# Minibinder design against a SET domain-containing protein

The target is a SET domain-containing protein from Miridae.

Target sequence: MSARRSARADFPDPYDHPDGVDCVYIRSSISGDDEMYDVRCSCSSDSPCVDDSCPCVAVSSANYSDGKLIKAKLTESNSSVFECSANCSCEDCQNSLTQKGPSKCLRIAHLGPKGYGVLADDDIAEGSYVCEYAGEILADGSSTADWRYVVTLNETTSDGRQTATFIDASRFGNVGRYLNHSCSPNCALVPVRYEQVAPKVGIFAIRDVRRGEEVCYSYGAGAPSSTPCLCGSATCRLFLPAGGFAKND

Starting binder: EKYEAISDMLEQLGYLFSLIFRSIKKAFEAKKSGDAVKFSFFIKKIKDLHDVVKENLERLEKLLN

Predicted complex (target, then binder):
Amino acid sequence: MSARRSARADFPDPYDHPDGVDCVYIRSSISGDDEMYDVRCSCSSDSPCVDDSCPCVAVSSANYSDGKLIKAKLTESNSSVFECSANCSCEDCQNSLTQKGPSKCLRIAHLGPKGYGVLADDDIAEGSYVCEYAGEILADGSSTADWRYVVTLNETTSDGRQTATFIDASRFGNVGRYLNHSCSPNCALVPVRYEQVAPKVGIFAIRDVRRGEEVCYSYGAGAPSSTPCLCGSATCRLFLPAGGFAKND
Amino acid sequence: EKYEAISDMLEQLGYLFSLIFRSIKKAFEAKKSGDAVKFSFFIKKIKDLHDVVKENLERLEKLLN
Repeated sequence: MSARRSARADFPDPYDHPDGVDCVYIRSSISGDDEMYDVRCSCSSDSPCVDDSCPCVAVSSANYSDGKLIKAKLTESNSSVFECSANCSCEDCQNSLTQKGPSKCLRIAHLGPKGYGVLADDDIAEGSYVCEYAGEILADGSSTADWRYVVTLNETTSDGRQTATFIDASRFGNVGRYLNHSCSPNCALVPVRYEQVAPKVGIFAIRDVRRGEEVCYSYGAGAPSSTPCLCGSATCRLFLPAGGFAKND
Repeated sequence: EKYEAISDMLEQLGYLFSLIFRSIKKAFEAKKSGDAVKFSFFIKKIKDLHDVVKENLERLEKLLN
């Protein structure tokens, strides 16, 4: 199915916040930043946006194979994804995976002391797109009093500079805000771009996730904070990473 | 309390409308310059923000009941 004409309005997202949660559900991040880039393609179904002959793919090199993020991007630090957009005229596009909506295999559940989390409601294969971490992309110089639902996306530019993007899901968020930390995660965060310079955060499975297993990612590799980690993994570091995210739902 | 929640929702609406107004201005500028790509993008952004406004208003209505 080509995503050429798919606007986010055609983007099925079956999830909603649990009753009593004070957050507005959004399908994808919102931002006051309007900076765009003008990369688009017209690839045919013979080569449906799968390699560097597609200008969109060429920005970050090949992203997907068989509807999954390629292994090199699952295992490499600083991986990034540039997808085709609604401005492309490509056919049978294979480079717009995150624009097709979240996995249908998720269930938001209350996990006792952890608060809410997300369980796999069916098996999720390695490389599968799980969901976006949607929130408000904070402008430079903005502050927030509540870092509990802020994801920090760190990137290294081609000239070696470090940049950070902050996505705040405290007031506006999707299913992604309910994923908890694990010291042995089954998902990773990957910056995804289409149309805009500002990145979105895609969450991808980095190994197979069995039905009933909690879907989780690492909040970071920073020094331990004072907040206990409840991930239960054999390699647990006992405390959440400092500068990571603490969720109290 | 209920009063604080209403205040927060009104602030959220104000923020969303400011984004919509900026996007309307940008769509108008794109139309004037003949930039069909930007025009389409900002029309889509307005539609998406309208859906978020609708969700916010539904939450406010529930709170007032």

Every structure and every effect on binding described here comes from computation, not experiment.

## Round 1: S23K

Q: Should I expect S23K to boost binding?

A: Yes, a boost is predicted. Ser23, in the binder's first helix, has no stable contact. Lysine reaches a target loop, hydrogen-bonding to the backbone of Ser31 and Gly32 and forming a salt bridge with Asp34. Binder Arg22 loses its own bridge to Asp34, but a long, positive side chain at 23 appears to suit this acidic loop. The variant becomes the current lead.

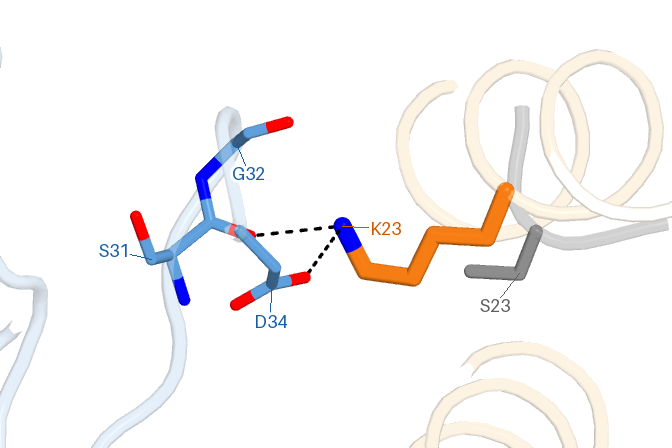
S23K beside target Ser31, Gly32 and Asp34, with the old side chain gray, the new one orange and target residues blue. Each close-up shows one of several predicted models, with close polar atoms joined by dashes; the text follows the consensus of the predictions, so the two can differ.

## Round 2: F41V/N56Y

Q: Briefly, what does F41V/N56Y do to predicted binding?

A: It impairs it. In the second helix, Phe41 lies against target Asp34, Met36, Glu195 and Gln196, while the smaller valine keeps only Met36 and Glu195. Tyr56 retains asparagine's contact with target Val24 and adds Phe172. Losing the ring's broad coverage at 41 is a plausible cause, though neither replacement is tried alone. The current lead stays.

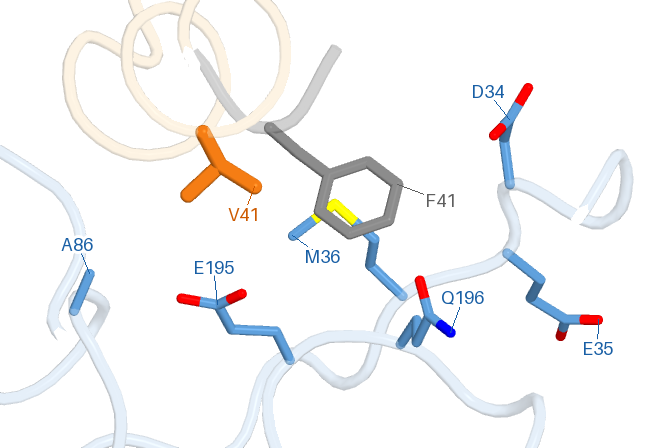
F41V with target Asp34, Met36, Glu195 and Gln196.

## Round 3: D51F

Q: Does the D51F variant hold on to the target more tightly?

A: Seemingly not; its modelled grip stays similar. Asp51, in the second helix, has no steady partner in the current lead. Phenylalanine rests against target Arg27, but this contact apparently adds little, and the replacement is not kept.

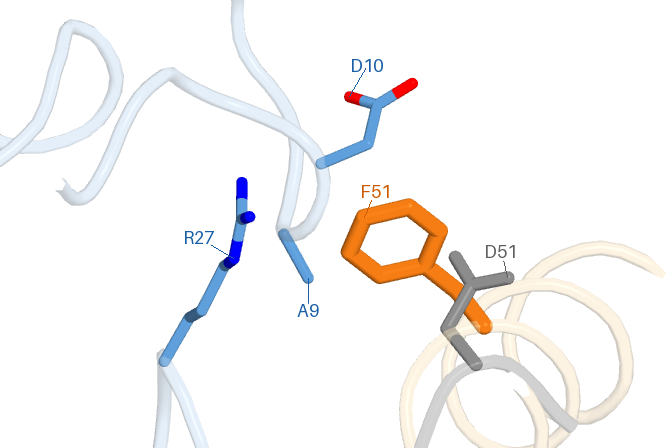
D51F near target Ala9, Asp10 and Arg27.

## Round 4: R22M/D51E

Q: What's the binding verdict on R22M/D51E?

A: Indifferent: no real change is predicted. Binder Arg22 only grazes target Gly32 and Asp33, and methionine grazes Gly32. Glu51, like the aspartate before it, finds no lasting partner. With Lys23 in place, the charge at 22 seems dispensable. The current lead is unchanged.

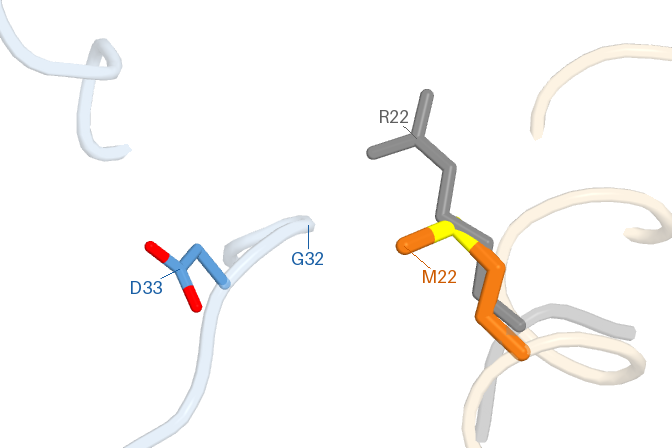
R22M beside target Gly32 and Asp33.

## Round 5: K23T/F41K

Q: Should I expect K23T/F41K to boost binding?

A: No, expect a steep decline. The pair removes both the binder lysine that holds target Ser31, Gly32 and Asp34 and the ring that spans Met36 and its neighbors. The variant cannot be placed reliably on the target, so its new contacts are unknown. Disturbing both helices' hold at once may be too much, but the blame cannot be divided. Both replacements are dropped.

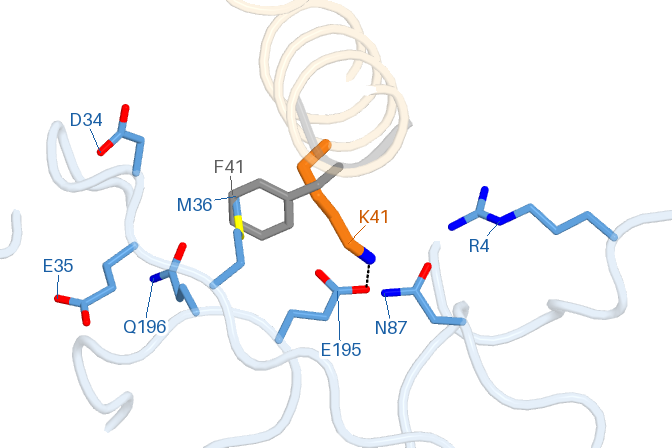
F41K with target Asp34, Met36, Glu195 and Gln196.

## Round 6: K45F

Q: Briefly, how does K45F affect computed binding?

A: It impairs it. Lys45, in the second helix, touches target Asp34 and hydrogen-bonds to Gln196, although it sits near the like charges of Arg8 and Lys200. Phenylalanine trades all this for contact with target Ile30, and binder Phe41 loses touch with Asp34. The lysine's polar interactions seem worth more than a new hydrophobic contact, so it stays.

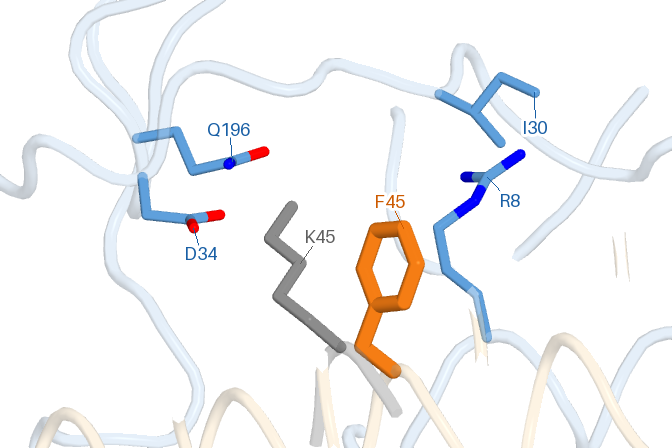
K45F among target Arg8, Ile30, Asp34 and Gln196.

## Round 7: Q12T/V37R

Q: Does the Q12T/V37R variant hold on to the target more tightly?

A: Seemingly yes, in the model. In the first helix, Thr12 keeps glutamine's contact with target Phe172 and gives up Val24. In the second, Arg37 preserves valine's contact with target Met36, adds a salt bridge to Asp38 and lies against Arg40 despite their shared charge. The bridge is an appealing explanation, but the two replacements are not separated. Both enter the current lead.

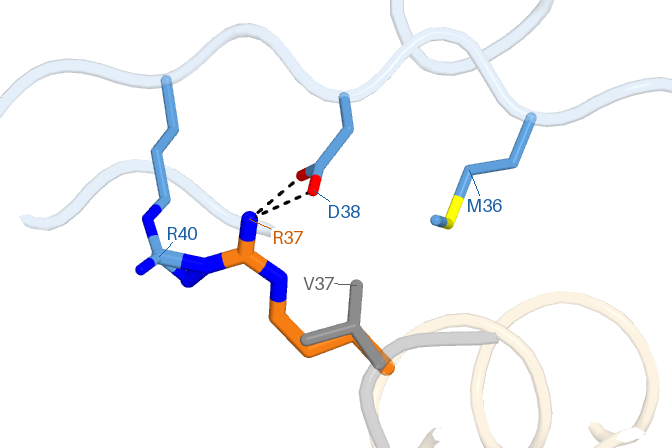
V37R with target Met36, Asp38 and Arg40.

## Round 8: Y15M/K23P

Q: What's the binding verdict on Y15M/K23P?

A: Unfavorable: weaker binding is predicted. Tyr15, in the first helix, hydrogen-bonds to target Glu136 and lies against Arg171 and Phe172; methionine keeps only Arg171. Pro23 touches target Gly32 but loses lysine's hydrogen bonds and salt bridge, and proline also tends to distort helices. Either replacement could account for the decline, and neither is kept.

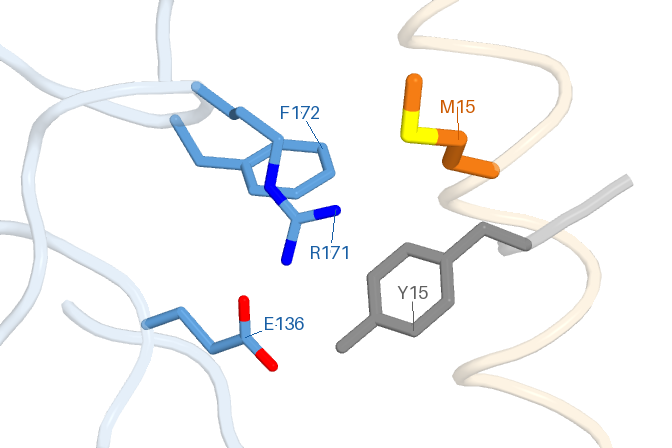
Y15M with target Glu136, Arg171 and Phe172.

## Round 9: L19E

Q: Should I expect L19E to boost binding?

A: No, expect a large decline. Leu19, in the first helix, only brushes target Ile30 and Gly32, and glutamate brushes Ser31 and Gly32. Binder Lys23 loses its hydrogen bond to Gly32. These small shifts hardly explain the size of the effect. A negative charge may be poorly tolerated beside an already acidic loop, or leucine may support the binder's own fold. Leucine stays.

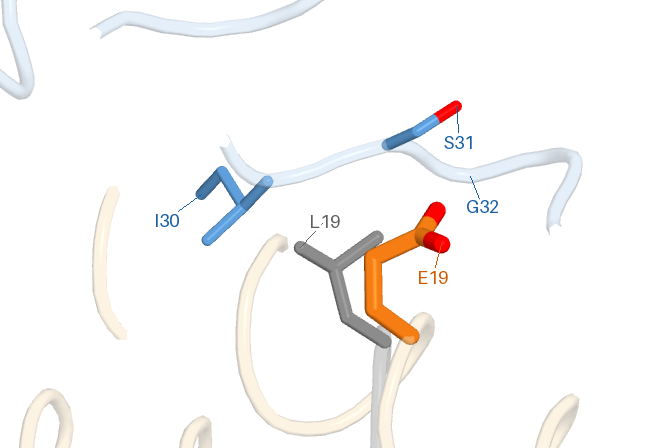
L19E near target Ile30, Ser31 and Gly32.

## Round 10: K44R/V52A

Q: Briefly, what does K44R/V52A do to predicted binding?

A: It improves it. Both sites lie in the second helix. Arg44 keeps lysine's salt bridge with target Glu195, touches Ala86 and hydrogen-bonds to Asn87, as its broad guanidinium group can serve several partners at once. Ala52 gives up valine's packing against target Ile26 and Phe172 and only skims Val24 and Ile26. The richer arginine contacts may drive the gain, though a smaller residue at 52 could also help. The pair joins the current lead.

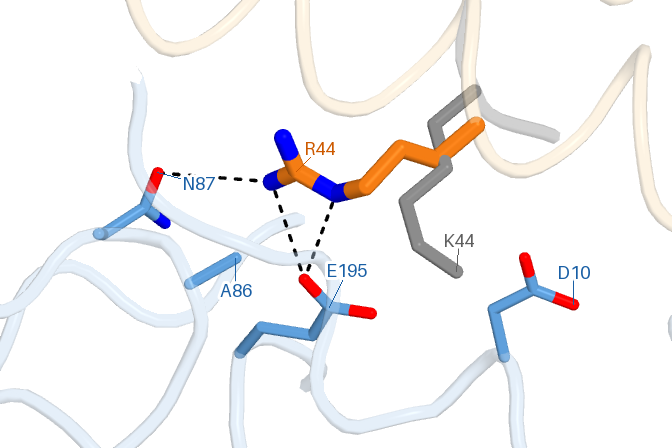
K44R with target Ala86, Asn87 and Glu195.

## Round 11: M9A/N56D

Q: Does the M9A/N56D variant hold on to the target more tightly?

A: Seemingly not; its computed grip stays similar. Neither methionine nor alanine at binder position 9 engages the target, and Asp56 touches target Val24 just as asparagine does. Binder Arg59 slips away from target Cys23 and Val24 at little apparent cost. The current lead stands.

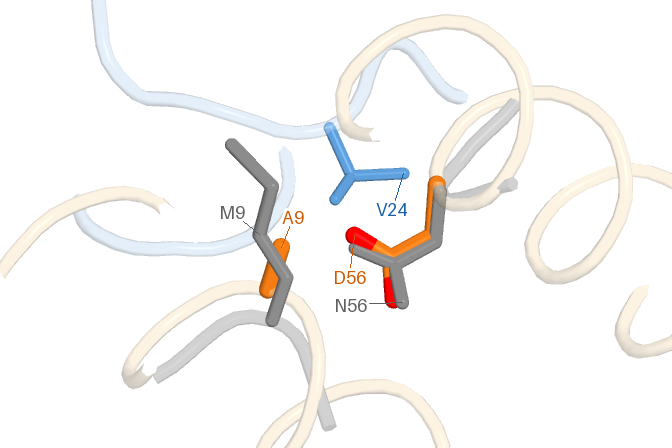
N56D and M9A, shown with target Val24.

## Round 12: F42Y

Q: What's the binding verdict on F42Y?

A: Indifferent: the prediction shows no real change. Phe42, in the second helix, has only a glancing contact with target Asp34. Tyrosine's hydroxyl allows a hydrogen bond to that residue's backbone, while binder Glu55 loses contact with target Tyr25. A new hydrogen bond need not pay off, perhaps because it merely replaces one to water. Phenylalanine stays.

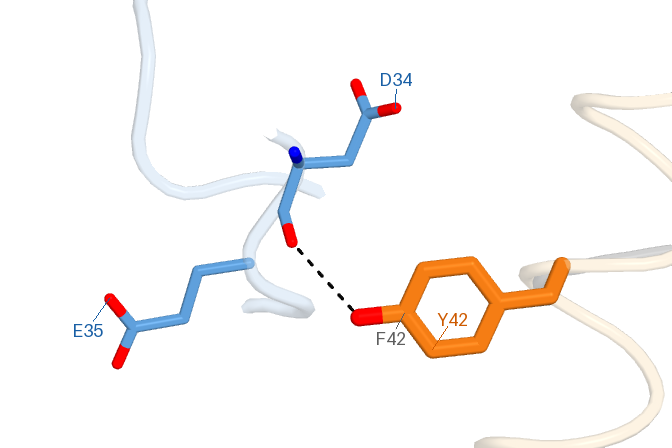
F42Y beside target Asp34 and Glu35.

## Round 13: I46V/E55N

Q: Should I expect I46V/E55N to boost binding?

A: No, expect essentially no change. Position 46, in the second helix, has no steady target contact with either residue. Binder Glu55 touches target Tyr25 and sits near the like-charged Asp16; asparagine removes that repulsion and hydrogen-bonds to the Tyr25 backbone. Binder Tyr15 loses its packing against target Glu136, which may offset any benefit. Neither replacement is carried forward.

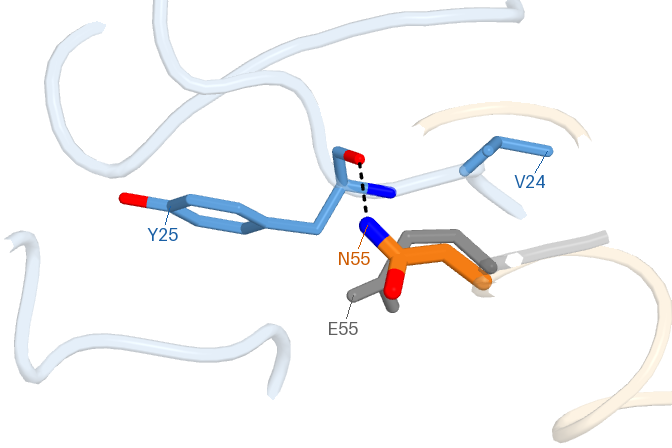
E55N beside target Val24 and Tyr25.

## Round 14: Y15W/L16I

Q: Briefly, how does Y15W/L16I affect modelled binding?

A: It impairs it severely. Binder Trp15 still touches target Glu136 and Phe172 and adds Ile30, but loses tyrosine's hydrogen bond to Glu136. Ile16, like leucine, contacts target Phe172. Farther away, binder Arg59 loses its salt bridge with target Asp22. As in round 8, losing the tyrosine accompanies a decline, suggesting that its hydroxyl matters, though a second replacement is present each time. The current lead stays.

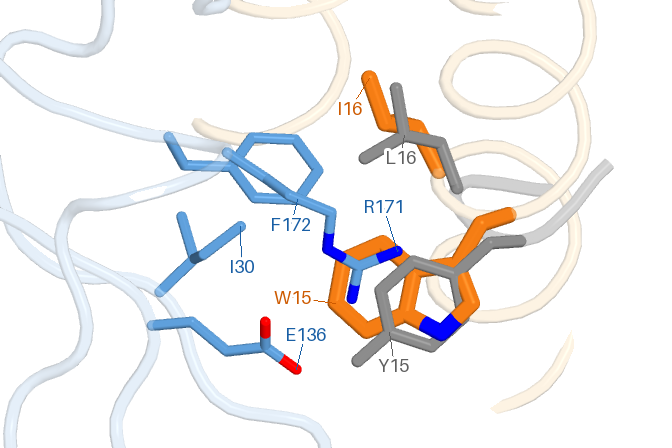
Y15W and L16I with target Ile30, Glu136, Arg171 and Phe172.

## Round 15: R37E/R59F

Q: Does the R37E/R59F variant hold on to the target more tightly?

A: Seemingly not; its predicted grip loosens. Binder Glu37 forms a salt bridge with target Arg40 but gives up Met36 and Asp38. Near the end of the second helix, Phe59 loses arginine's bridge to target Asp22 and its packing against Cys23 and Val24, merely skirting Val21 and Asp22. The new charge pair seems unable to repay the combined losses, so both arginines stay.

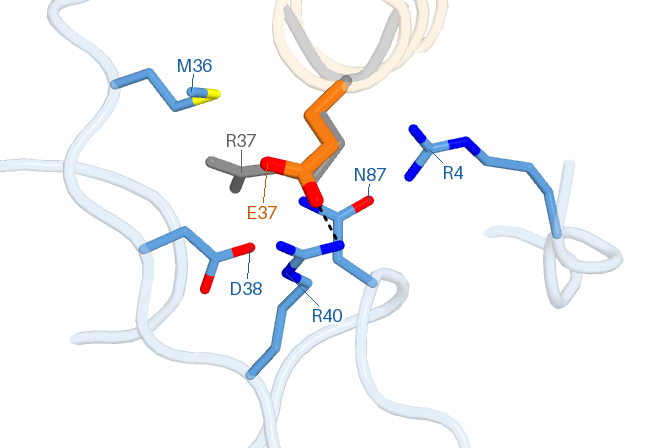
R37E with target Met36, Asp38 and Arg40.

## Round 16: A52E

Q: What's the binding verdict on A52E?

A: Unfavorable: much weaker binding is predicted. Binder Ala52 sits lightly by target Val24 and Ile26, whereas glutamate presses against Ile26. Binder Glu55 loses target Tyr25, and binder Arg59 switches its salt bridge from Asp22 to Asp16. Since valine and alanine are both accommodated here, the likely problem is a longer, charged side chain against a hydrophobic patch. Alanine stays.

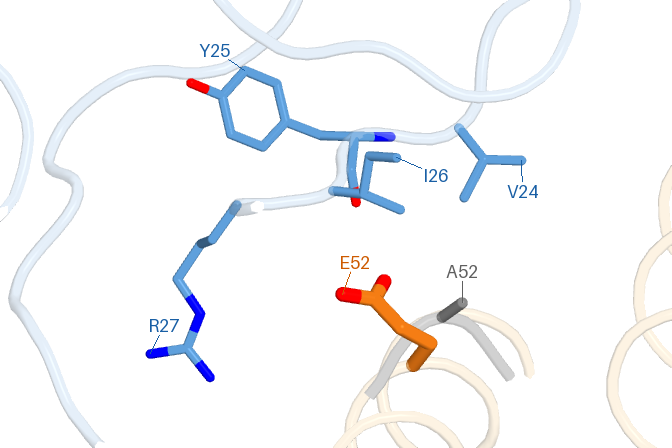
A52E with target Val24, Tyr25, Ile26 and Arg27.

## Round 17: K38R/F42Y

Q: Should I expect K38R/F42Y to boost binding?

A: No, expect about the same binding. Arg38, in the second helix, lies against target Met36 as lysine does. Binder Tyr42 again hydrogen-bonds to the backbone of target Asp34 without a clear benefit, echoing round 12. The current lead is retained.

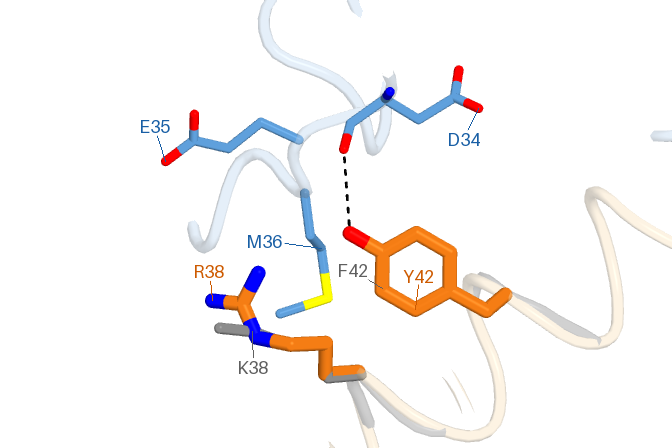
K38R and F42Y with target Asp34, Glu35 and Met36.

## The overall best design

The best design comes from round 10 and carries Q12T/S23K/V37R/K44R/V52A. It is predicted to bind far better than the starting design, with a confidently modelled interface.

Final binder: EKYEAISDMLETLGYLFSLIFRKIKKAFEAKKSGDARKFSFFIRKIKDLHDAVKENLERLEKLLN

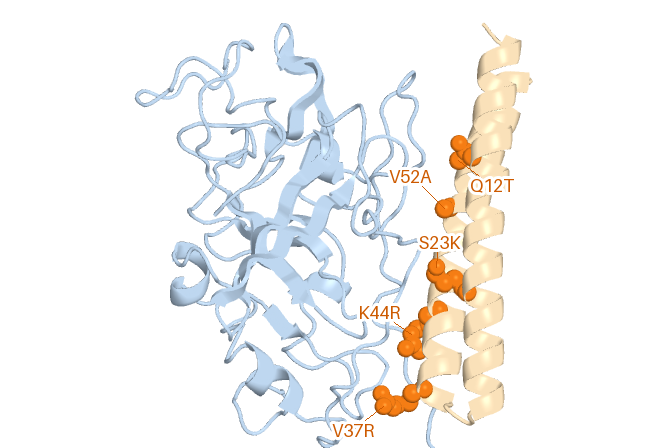
The whole final complex, with the target pale blue, the binder pale orange and side chains that differ from the start as orange spheres.

## What this target wants from a binder

The predictions favor long, positive binder side chains facing the target's acidic residues. Lys23, which engages the loop from Ser31 to Asp34, and Lys45, by Asp34 and Gln196, are supported by single replacements. Arg37 at Asp38, Arg44 at Glu195 and Asn87, and Arg59 at Asp22 are supported only by paired ones.

Paired replacements also point to keeping binder Phe41 across target Met36 and its neighbors, and binder Tyr15 against target Glu136 and Phe172. Binder position 19 favors leucine, and position 52 a small, nonpolar residue by target Ile26.

The clearest things to avoid are glutamate at binder position 19 or 52, and losing Lys23 and Phe41 together. The replacements tried at binder positions 9, 22, 38, 42, 46, 51 and 55 leave predicted binding about the same, even when they add a contact.